# Reading a minibinder's interface with SixA

The target is the phosphohistidine phosphatase SixA from an unclassified member of Candidatus Melainabacteria, possibly just one domain of it.

Target sequence: MQEIFILRHGHAEDNEGSTVKNDFDRKLTEEGKEKIRKISLFLNKLEEEIELVISSPYIRAKETAEILISNLTPKPNLKIEEFLSSGASCKEIVKGLMPYLSLKKVLLVGHAPDLSTFLGKLIGAEHVKLKKGALAKIELNNSIELSGELAWLITPKVVKEFKLKEKAVIKGI

Starting minibinder, 79 residues: MSREEIFEKLMAEYFLDMFEANRKVAKKYDEEKISDEIADAFAELRRFFRENNASFDEVRRYYLFLKRRFLRRVKRGNR

Predicted structure:
């Protein structure tokens, strides 16, 4: 059974308060980074072994993916793909994802409303909303038509209710 | 395993169980709102465990109460 994980990038600096005026270059806030770290540790707690993280090239998505890579055990591989860029159509996401569907556990990092629309397509739901840092797990029923069922959805609020084990450090402390 | 370690494993198992039950009954709902309601239920479960020095049988029974309450809310949201 193939599983897709959909993560909307963490909280980022807005244009009004940022020294960076290019949307592409907007970075995560420190609070945004910490919430993504906790999401990563929660995935470890659920024993979800992600094989590949595919990220939008936008800086806030790349930073989100990098935090995942550094905190997940085992460490997933990383790909940067234009089909997850802000403004990507659902058709572009579907088409770009197809080469990766031989993998069992793939995590996508991207933007709203793009990922919300894609999630709605996967599960046959209307008006799906993903807040920043929300992570959905989908179990695929049919990889040809790219349809499945929502296994769970977490937010930083959900994760906060669980005790999270820090990544083990065998050599050093 | 310590008592606290056992409780934390149960929390994760119950999280997965509650979402599995949600998947079986939900038709139309706000996914973010449902996730927030689950967070609140697990905050209640943790508080119950801590404040009552509860046995794991008591924890399980309280979880089943929280799960039933949650599922009633999901079913009302389908209407």
């Amino acid at each position: 059974m193939q599983e897709i994980f959909i993560l909307r990038h963490g909280h980022a600096e807005d244009n009004e308060g940022s020294t960076v005026k290019n949307d592409f270059d907007r970075k995560l806030t420190e609070e945004g980074k910490e919430k993504i770290r906790k999401i990563s540790l929660f995935l470890n707690k659920l024993e979800e072994e992600i094989e590949l993280v595919i990220s939008s090239p936008y800086i806030r998505a790349k930073e989100t993916a990098e935090i995942l890579i550094s905190n997940l055990t085992p460490k997933p591989n990383l790909k940067i793909e234009e089909f997850l860029s802000s403004g990507a159509s659902c058709k572009e996401i579907v088409k770009g994802l197809m080469p990766y569907l031989s993998l069992k556990k793939v995590l996508l990092v991207g933007h709203a409303p793009d990922l919300s629309t894609f999630l709605g397509k996967l599960i046959g739901a209307e008006h799906v909303k993903l807040k920043k840092g929300a992570l959905a797990k989908i179990e695929l029923n049919n990889s040809i038509e790219l349809s499945g069922e929502l296994a769970w959805l977490i937010t930083p609020k959900v994760v906060k209710e669980f005790k999270l084990k820090e990544k083990a450090v065998i050599k050093g402390i | 395993m310590s008592r606290e370690e056992i409780f934390e494993k149960l929390m994760a198992e119950y999280f997965l169980d509650m979402f599995e039950a949600n998947r079986k009954v939900a038709k139309k709902y706000d996914e973010e709102k449902i996730s927030d309601e689950i967070a609140d239920a697990f905050a209640e479960l943790r508080r119950f465990f801590r404040e009552n020095n509860a046995s794991f049988d008591e924890v399980r029974r309280y979880y089943l109460f929280l799960k039933r309450r949650f599922l009633r809310r999901v079913k009302r949201g389908n209407r």

Two binder helices cover the site. On helix 1, Phe15 sits in a hydrophobic patch made of target Phe42, Leu46, Trp152, Ile154, Val158 and Phe162. Phe19 lies against the target strand carrying Trp152 and Leu153, and Arg23 pairs with target Glu139 and Glu149. On helix 2, Glu32 and Asp40 meet target Lys131 and Lys157, respectively, while the binder's own Phe42 touches target Phe162.

All structures here are computer models, and every effect on binding is predicted by scoring them, not measured. Each variant is built from the running best and compared with it. Residues belong to the binder unless marked as the target's.

## The hydrophobic patch and its charged flanks

Ala12Gly + Phe15Trp + Arg23Tyr greatly reduces predicted binding relative to the start. The model cannot place this variant reliably, so only the old contacts offer clues. Tryptophan may crowd the patch around Phe15, tyrosine lacks the charge that paired with the target's glutamates, and glycine may loosen helix 1 beside target Lys45.

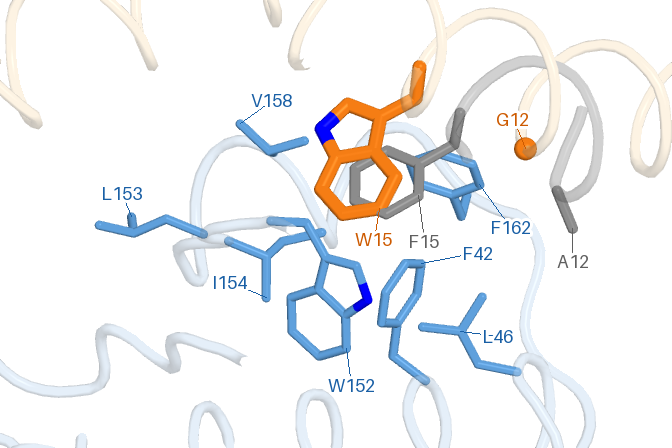
Phe15Trp and Ala12Gly near target Phe42, Trp152 and Phe162, with old side chains in gray, new ones in orange and target residues in blue. Only one of the repeated predictions is pictured each time, with dashes for its possible hydrogen bonds; some don't hold up in repeat predictions, and the text doesn't count them.

Leu16Phe + Arg23Glu + Glu31Gln underperforms in silico. Phe16 adds a contact with target Trp152, but Gln31 lets go of target Leu153, and Glu23 loses the salt bridges to target Glu139 and Glu149. Placing an acid beside acids is a plausible cost, although Phe15 also slips away from target Phe42 and Leu46.

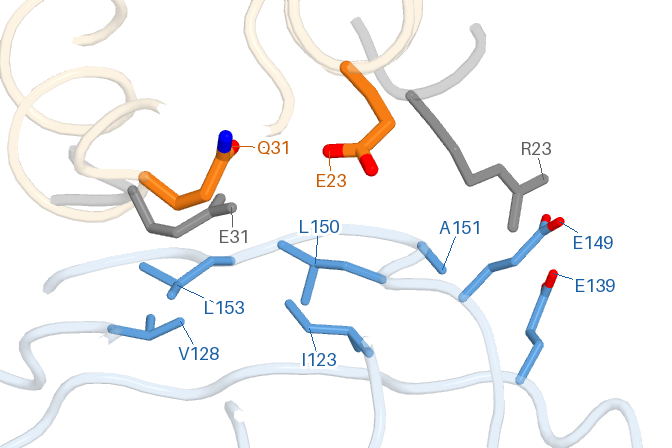
Glu31Gln and Arg23Glu with target Glu139, Glu149, Leu150 and Leu153.

Ala12Ile + Phe15Tyr + Phe42Trp is inferior by the score. Ile12 and Trp42 each reach more of the target, and Tyr15 hydrogen-bonds to the backbone of target Leu153. However, the ring at 15 no longer meets target Phe42, Leu46 or Trp152, suggesting that the new bond is a poor exchange for hydrophobic packing.

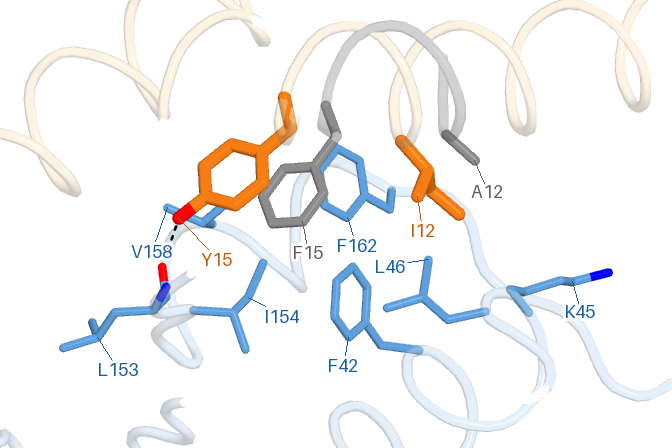
Phe15Tyr and Ala12Ile among target Phe42, Lys45, Leu153 and Phe162.

Leu16Ala + Glu32Ser + Asp36Val is far less likely to bind, by the model, and yields no dependable complex. Alanine shortens the side chain that touched target Leu46, while the other mutations remove acids beside target Lys131 and Lys157. Lost packing and lost charge attraction could both contribute.

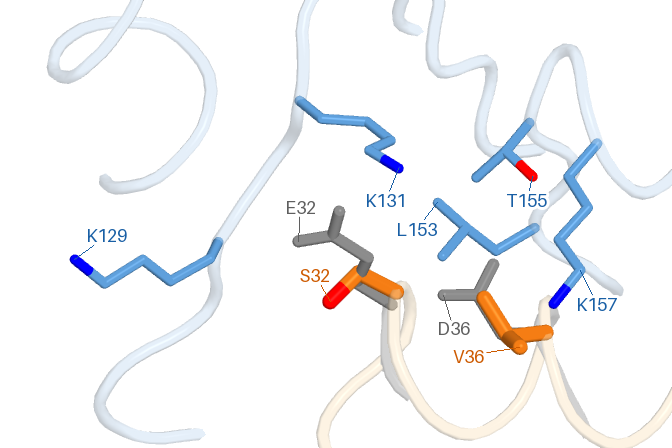
Glu32Ser and Asp36Val, overlaid on the earlier design's pose, near target Lys131 and Lys157.

With Phe15Tyr + Asp36Gly + Arg46Tyr, predicted binding drops sharply. The binder's placement is uncertain, leaving no new contacts to interpret. Possible costs are a hydroxyl in the hydrophobic patch, a flexible glycine where Asp36 met target Lys157, and removal of the arginine that hydrogen-bonded to the backbone of target Glu161.

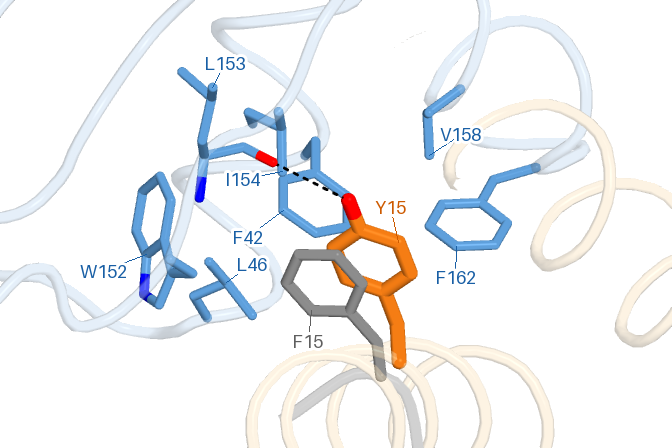
Phe15Tyr with target Phe42, Trp152, Ile154 and Val158.

Phe19Lys + Glu32Ser + Asp40Glu underperforms badly in silico, again without a trustworthy bound structure. Lysine puts a charge where a ring rested on target Trp152 and Leu153, and serine cannot form a salt bridge with target Lys131. Asp40Glu preserves charge, but its effect cannot be separated from the others.

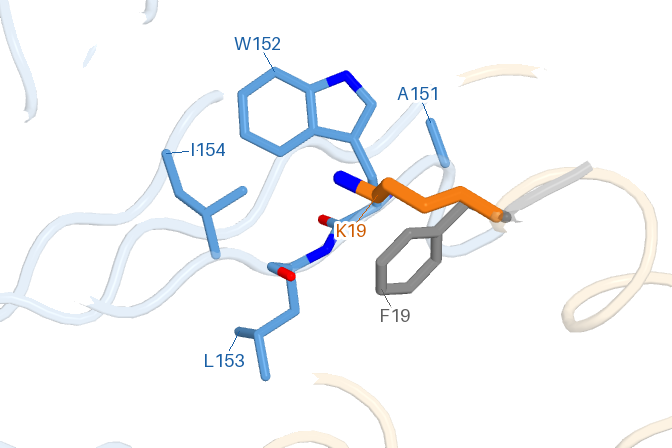
Phe19Lys, superimposed on the earlier design's pose, beside target Trp152 and Leu153.

Phe15Tyr + Arg23Gln + Phe42Tyr is far inferior by the score. No convincing arrangement emerges. Both rings that touched target Phe162 become more polar, and neutral glutamine gives up arginine's charge pairing, either of which might unsettle the interface. The starting design remains the running best.

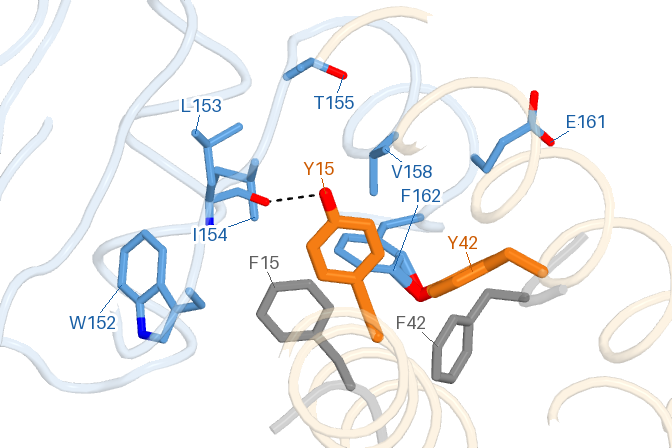
Phe15Tyr and Phe42Tyr near target Val158, Glu161 and Phe162.

## Helix 2 and the connecting loop

Glu32Asp + Ser35Thr + Ala43Gly improves predicted binding, and all three mutations carry forward. The shorter Asp32 keeps the salt bridge to target Lys131. Thr35 loses serine's hydrogen bond to the backbone of target Leu153 but extends its packing to target Thr155 and Val158, plausibly through its extra methyl group. Gly43 only grazes target Glu161. Elsewhere, Asp36 replaces Asp40 as the salt-bridge partner of target Lys157, and Arg23 gains a hydrogen bond to the backbone of target Leu150, so the benefit may be shared.

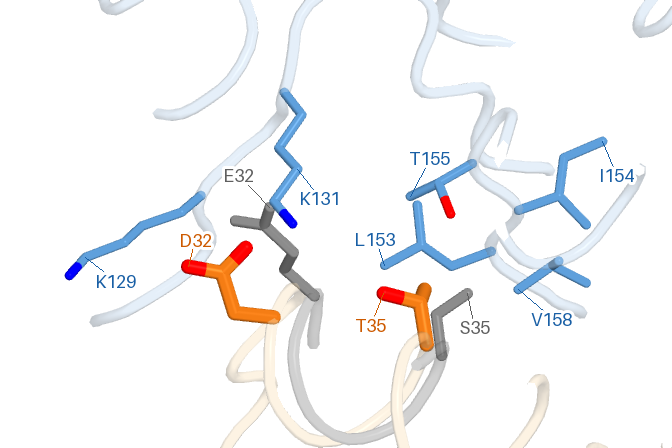
Ser35Thr and Glu32Asp with target Lys131, Leu153, Thr155 and Val158.

Against this new running best, Ala26Val + Asp30Gly + Asn78Ala is much less likely to bind, by the model. None of the replaced residues had a consistent target contact. Val26 now rests on target Leu150, Gly30 brushes target His127, and Ala78 stays uninvolved. Meanwhile Tyr29 leaves target Leu150 and Asp32 loses its salt bridge. Changes in and near the loop may therefore matter by repositioning their neighbors.

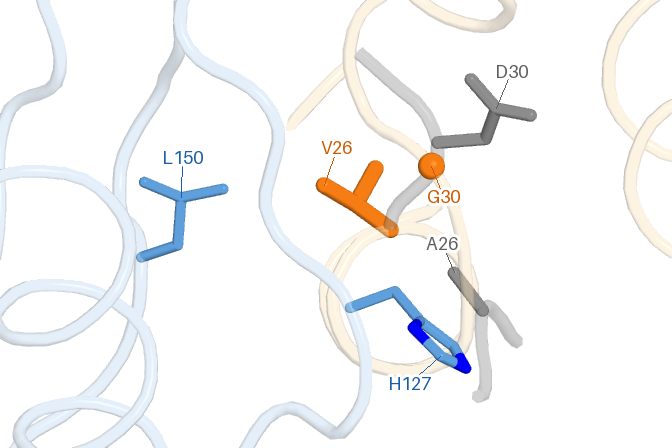
Ala26Val and Asp30Gly near target His127 and Leu150, with the old binder overlaid on the new pose.

Glu31Pro + Lys33Glu + Phe49Tyr reduces predicted binding. At the start of helix 2, position 31 trades target Lys129 and Leu153 for target Val128 and Leu150. Positions 33 and 49 make no lasting contact before or after. Phe15, Tyr29 and Thr35 each lose some packing, but polar contacts appear elsewhere, so the contacts give no clear explanation.

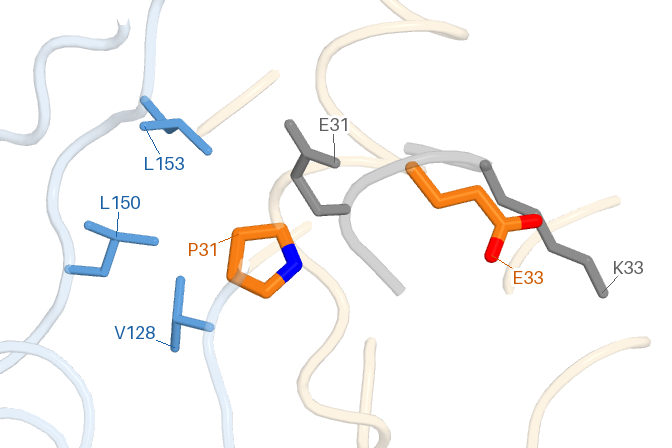
Glu31Pro and Lys33Glu with target Val128, Leu150 and Leu153, the old binder fitted onto the new pose.

## Helix 1 along the target strand

Glu4Asp + Ala12Val + Phe19Ser outperforms the running best in silico and replaces it. Val12 settles against target Lys45 and Phe162, which alanine hardly reached. Ser19 keeps contact with target Trp152 while giving up target Ala151 and Leu153, and position 4 remains off the interface. Asp40 also regains its salt bridge to target Lys157. Better filling at 12 may help, though no mutation is isolated, and a ring at 19 is evidently dispensable in this combination.

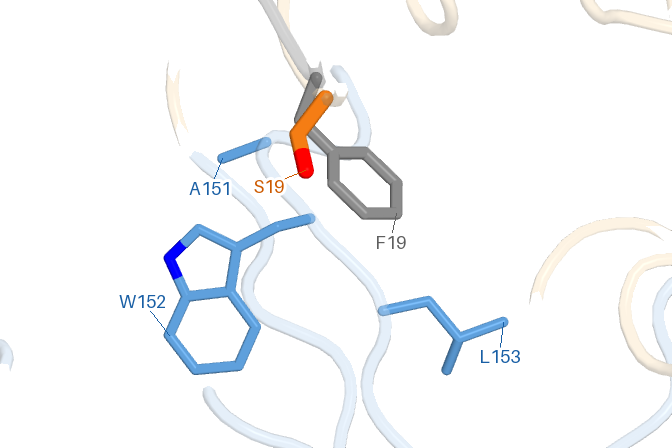
Phe19Ser beside target Ala151, Trp152 and Leu153.

Arg23Asp + Thr35Gly + Phe42Met is markedly inferior by the score. Asp23 replaces arginine's salt bridges with a negative charge close to target Glu149, probably turning attraction into repulsion. Gly35 surrenders threonine's packing against target Leu153 and Thr155. Met42 keeps its contact with target Phe162 and adds target Glu161, making it a less obvious cause.

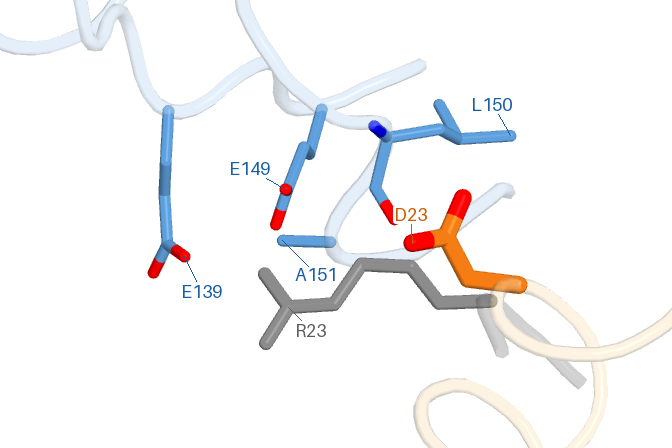
Arg23Asp with target Glu139, Glu149 and Leu150.

For Leu16Phe + Arg23His + Lys27Val, predicted binding is greatly reduced. Phe16 again reaches target Trp152, and position 27 has no regular target partner in either form. His23 hydrogen-bonds to the backbone of target Leu150, but the salt bridges at 23 disappear, as does that of Asp40. Histidine is shorter than arginine and mostly uncharged at neutral pH, which probably suits the target's glutamates poorly.

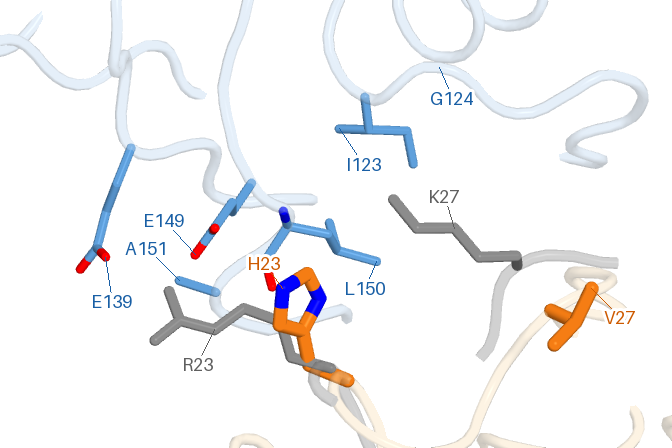
Arg23His and Lys27Val near target Ile123, Glu139, Glu149 and Leu150.

Phe15Tyr + Arg23Phe + Phe42Lys underperforms by a wide margin in silico. The binder shifts on the target. Tyr15 again bonds to the backbone of target Leu153 while leaving target Phe42 and Trp152. Phe23 lies against target Leu150 and Leu153 instead of pairing with the glutamates. Lys42 gains a salt bridge to target Glu161, apparently too little compensation when Glu8, Met11 and Val12 also lose contacts.

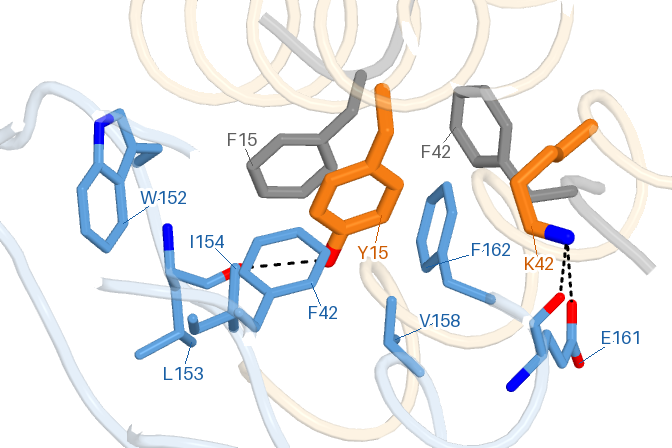
Phe15Tyr and Phe42Lys among target Phe42, Trp152, Leu153, Glu161 and Phe162.

## The contact face of helix 2

Glu31Phe + Phe42Met + Gly43His leaves predicted binding about unchanged and is not carried forward. Phe31 adds target Leu150 to its neighbors, Met42 reaches target Glu161, and His43 hydrogen-bonds to that same glutamate. These gains may be offset as Asp32 loses its salt bridge, Ile38 leaves target Val158, and Arg46 approaches the like charge of target Lys163.

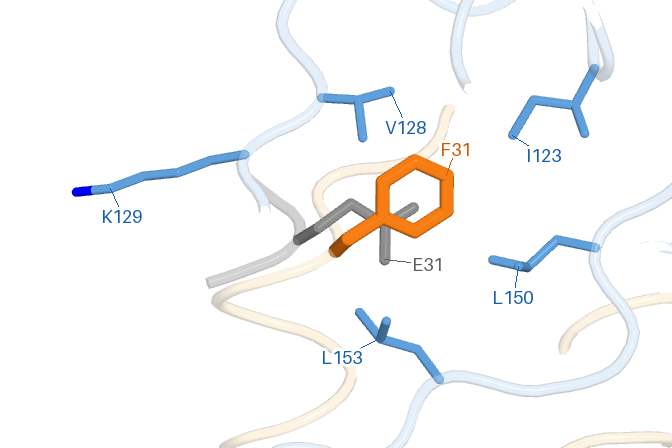
Glu31Phe with target Val128, Leu150 and Leu153.

Ser19Tyr + Thr35Ala + Gly43Ser makes binding far less likely, by the model. Tyr19 keeps its contact with target Trp152 and adds packing and a backbone hydrogen bond at target Leu153. Ser43, like glycine, only skims target Glu161. Ala35 scarcely reaches threonine's former partners, and Ile38 loses target Val158. Looser seating of helix 2 is one reading, consistent with the Thr35Gly variant, although tyrosine's bulk could contribute.

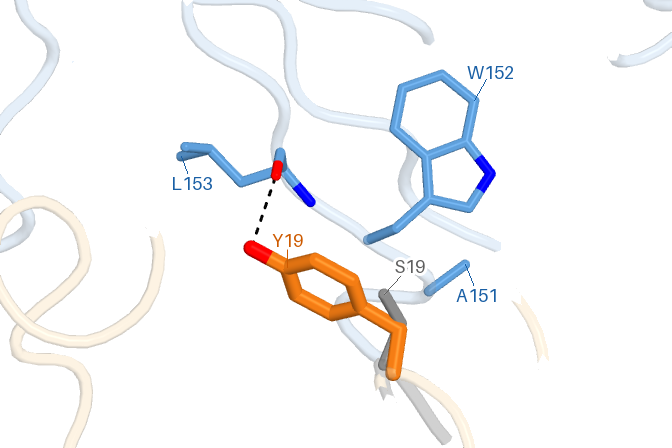
Ser19Tyr beside target Ala151, Trp152 and Leu153.

Glu31Pro + Lys33Glu + Phe42Leu is superior by the score and becomes the running best. Pro31 keeps target Val128 and exchanges target Leu153 for target Leu150, in a first helical turn where proline is often tolerated. Glu33 stays off the interface, and Leu42 preserves contact with target Phe162. Met11, Leu16 and Asn22 gain packing, while Phe15, Arg23 and Thr35 lose some. The same mutations at 31 and 33 underperformed alongside Phe49Tyr, but both the third mutation and the parent design differ, so Leu42 cannot take sole credit.

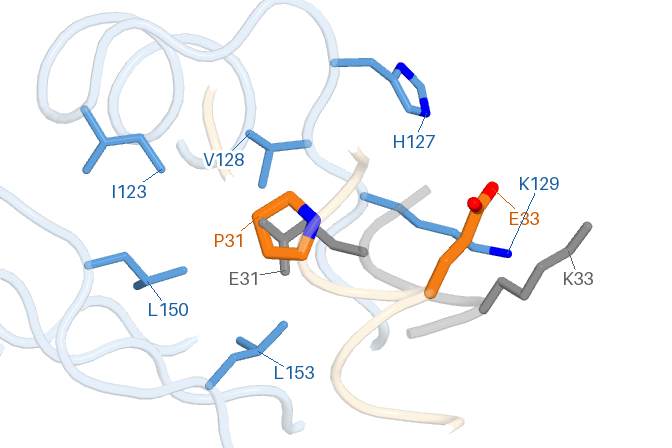
Glu31Pro and Lys33Glu near target Val128, Lys129, Leu150 and Leu153.

## The whole interface

That variant is the overall best, with a confidently modelled interface and predicted binding greatly improved over the start. It carries Glu4Asp + Ala12Val + Phe19Ser + Glu31Pro + Glu32Asp + Lys33Glu + Ser35Thr + Phe42Leu + Ala43Gly.

Final sequence: MSRDEIFEKLMVEYFLDMSEANRKVAKKYDPDEITDEIADALGELRRFFRENNASFDEVRRYYLFLKRRFLRRVKRGNR

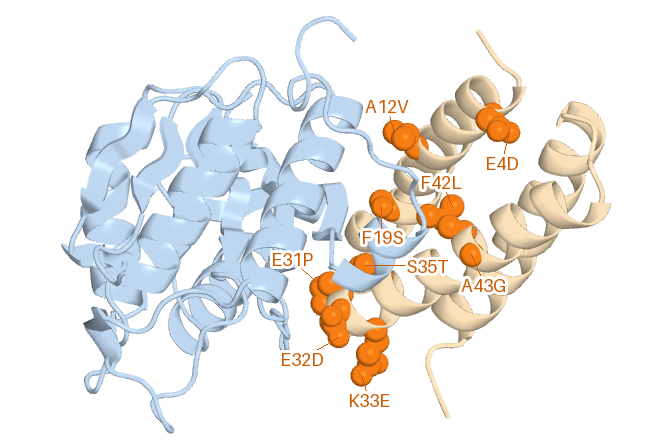
The final complex, with the target in pale blue, the binder in pale orange and side chains that differ from the start as orange spheres.

Because mutations always come in groups here, preferences at single positions are inferences. The predictions most consistently favor two anchors on helix 1: phenylalanine at 15, against target Phe42, Trp152, Ile154 and Val158, and arginine at 23, paired with target Glu139 and Glu149. Every variant replacing either underperforms. Around them, the favored design has valine at 12 and leucine at 16, while a small serine suffices at 19.

On helix 2, the predictions favor acids at 32, 36 and 40 facing target Lys131 and Lys157, threonine at 35 against target Leu153, and a nonpolar side chain such as leucine at 42 beside target Phe162. Proline can fit at 31, depending on context.

They argue against tyrosine or tryptophan at 15, neutral or acidic residues at 23, removing the acids at 32 and 36, and shrinking 35 to alanine or glycine. In these models, extra contacts elsewhere do not make up for disturbing the hydrophobic anchor or the arginine's charge pairing.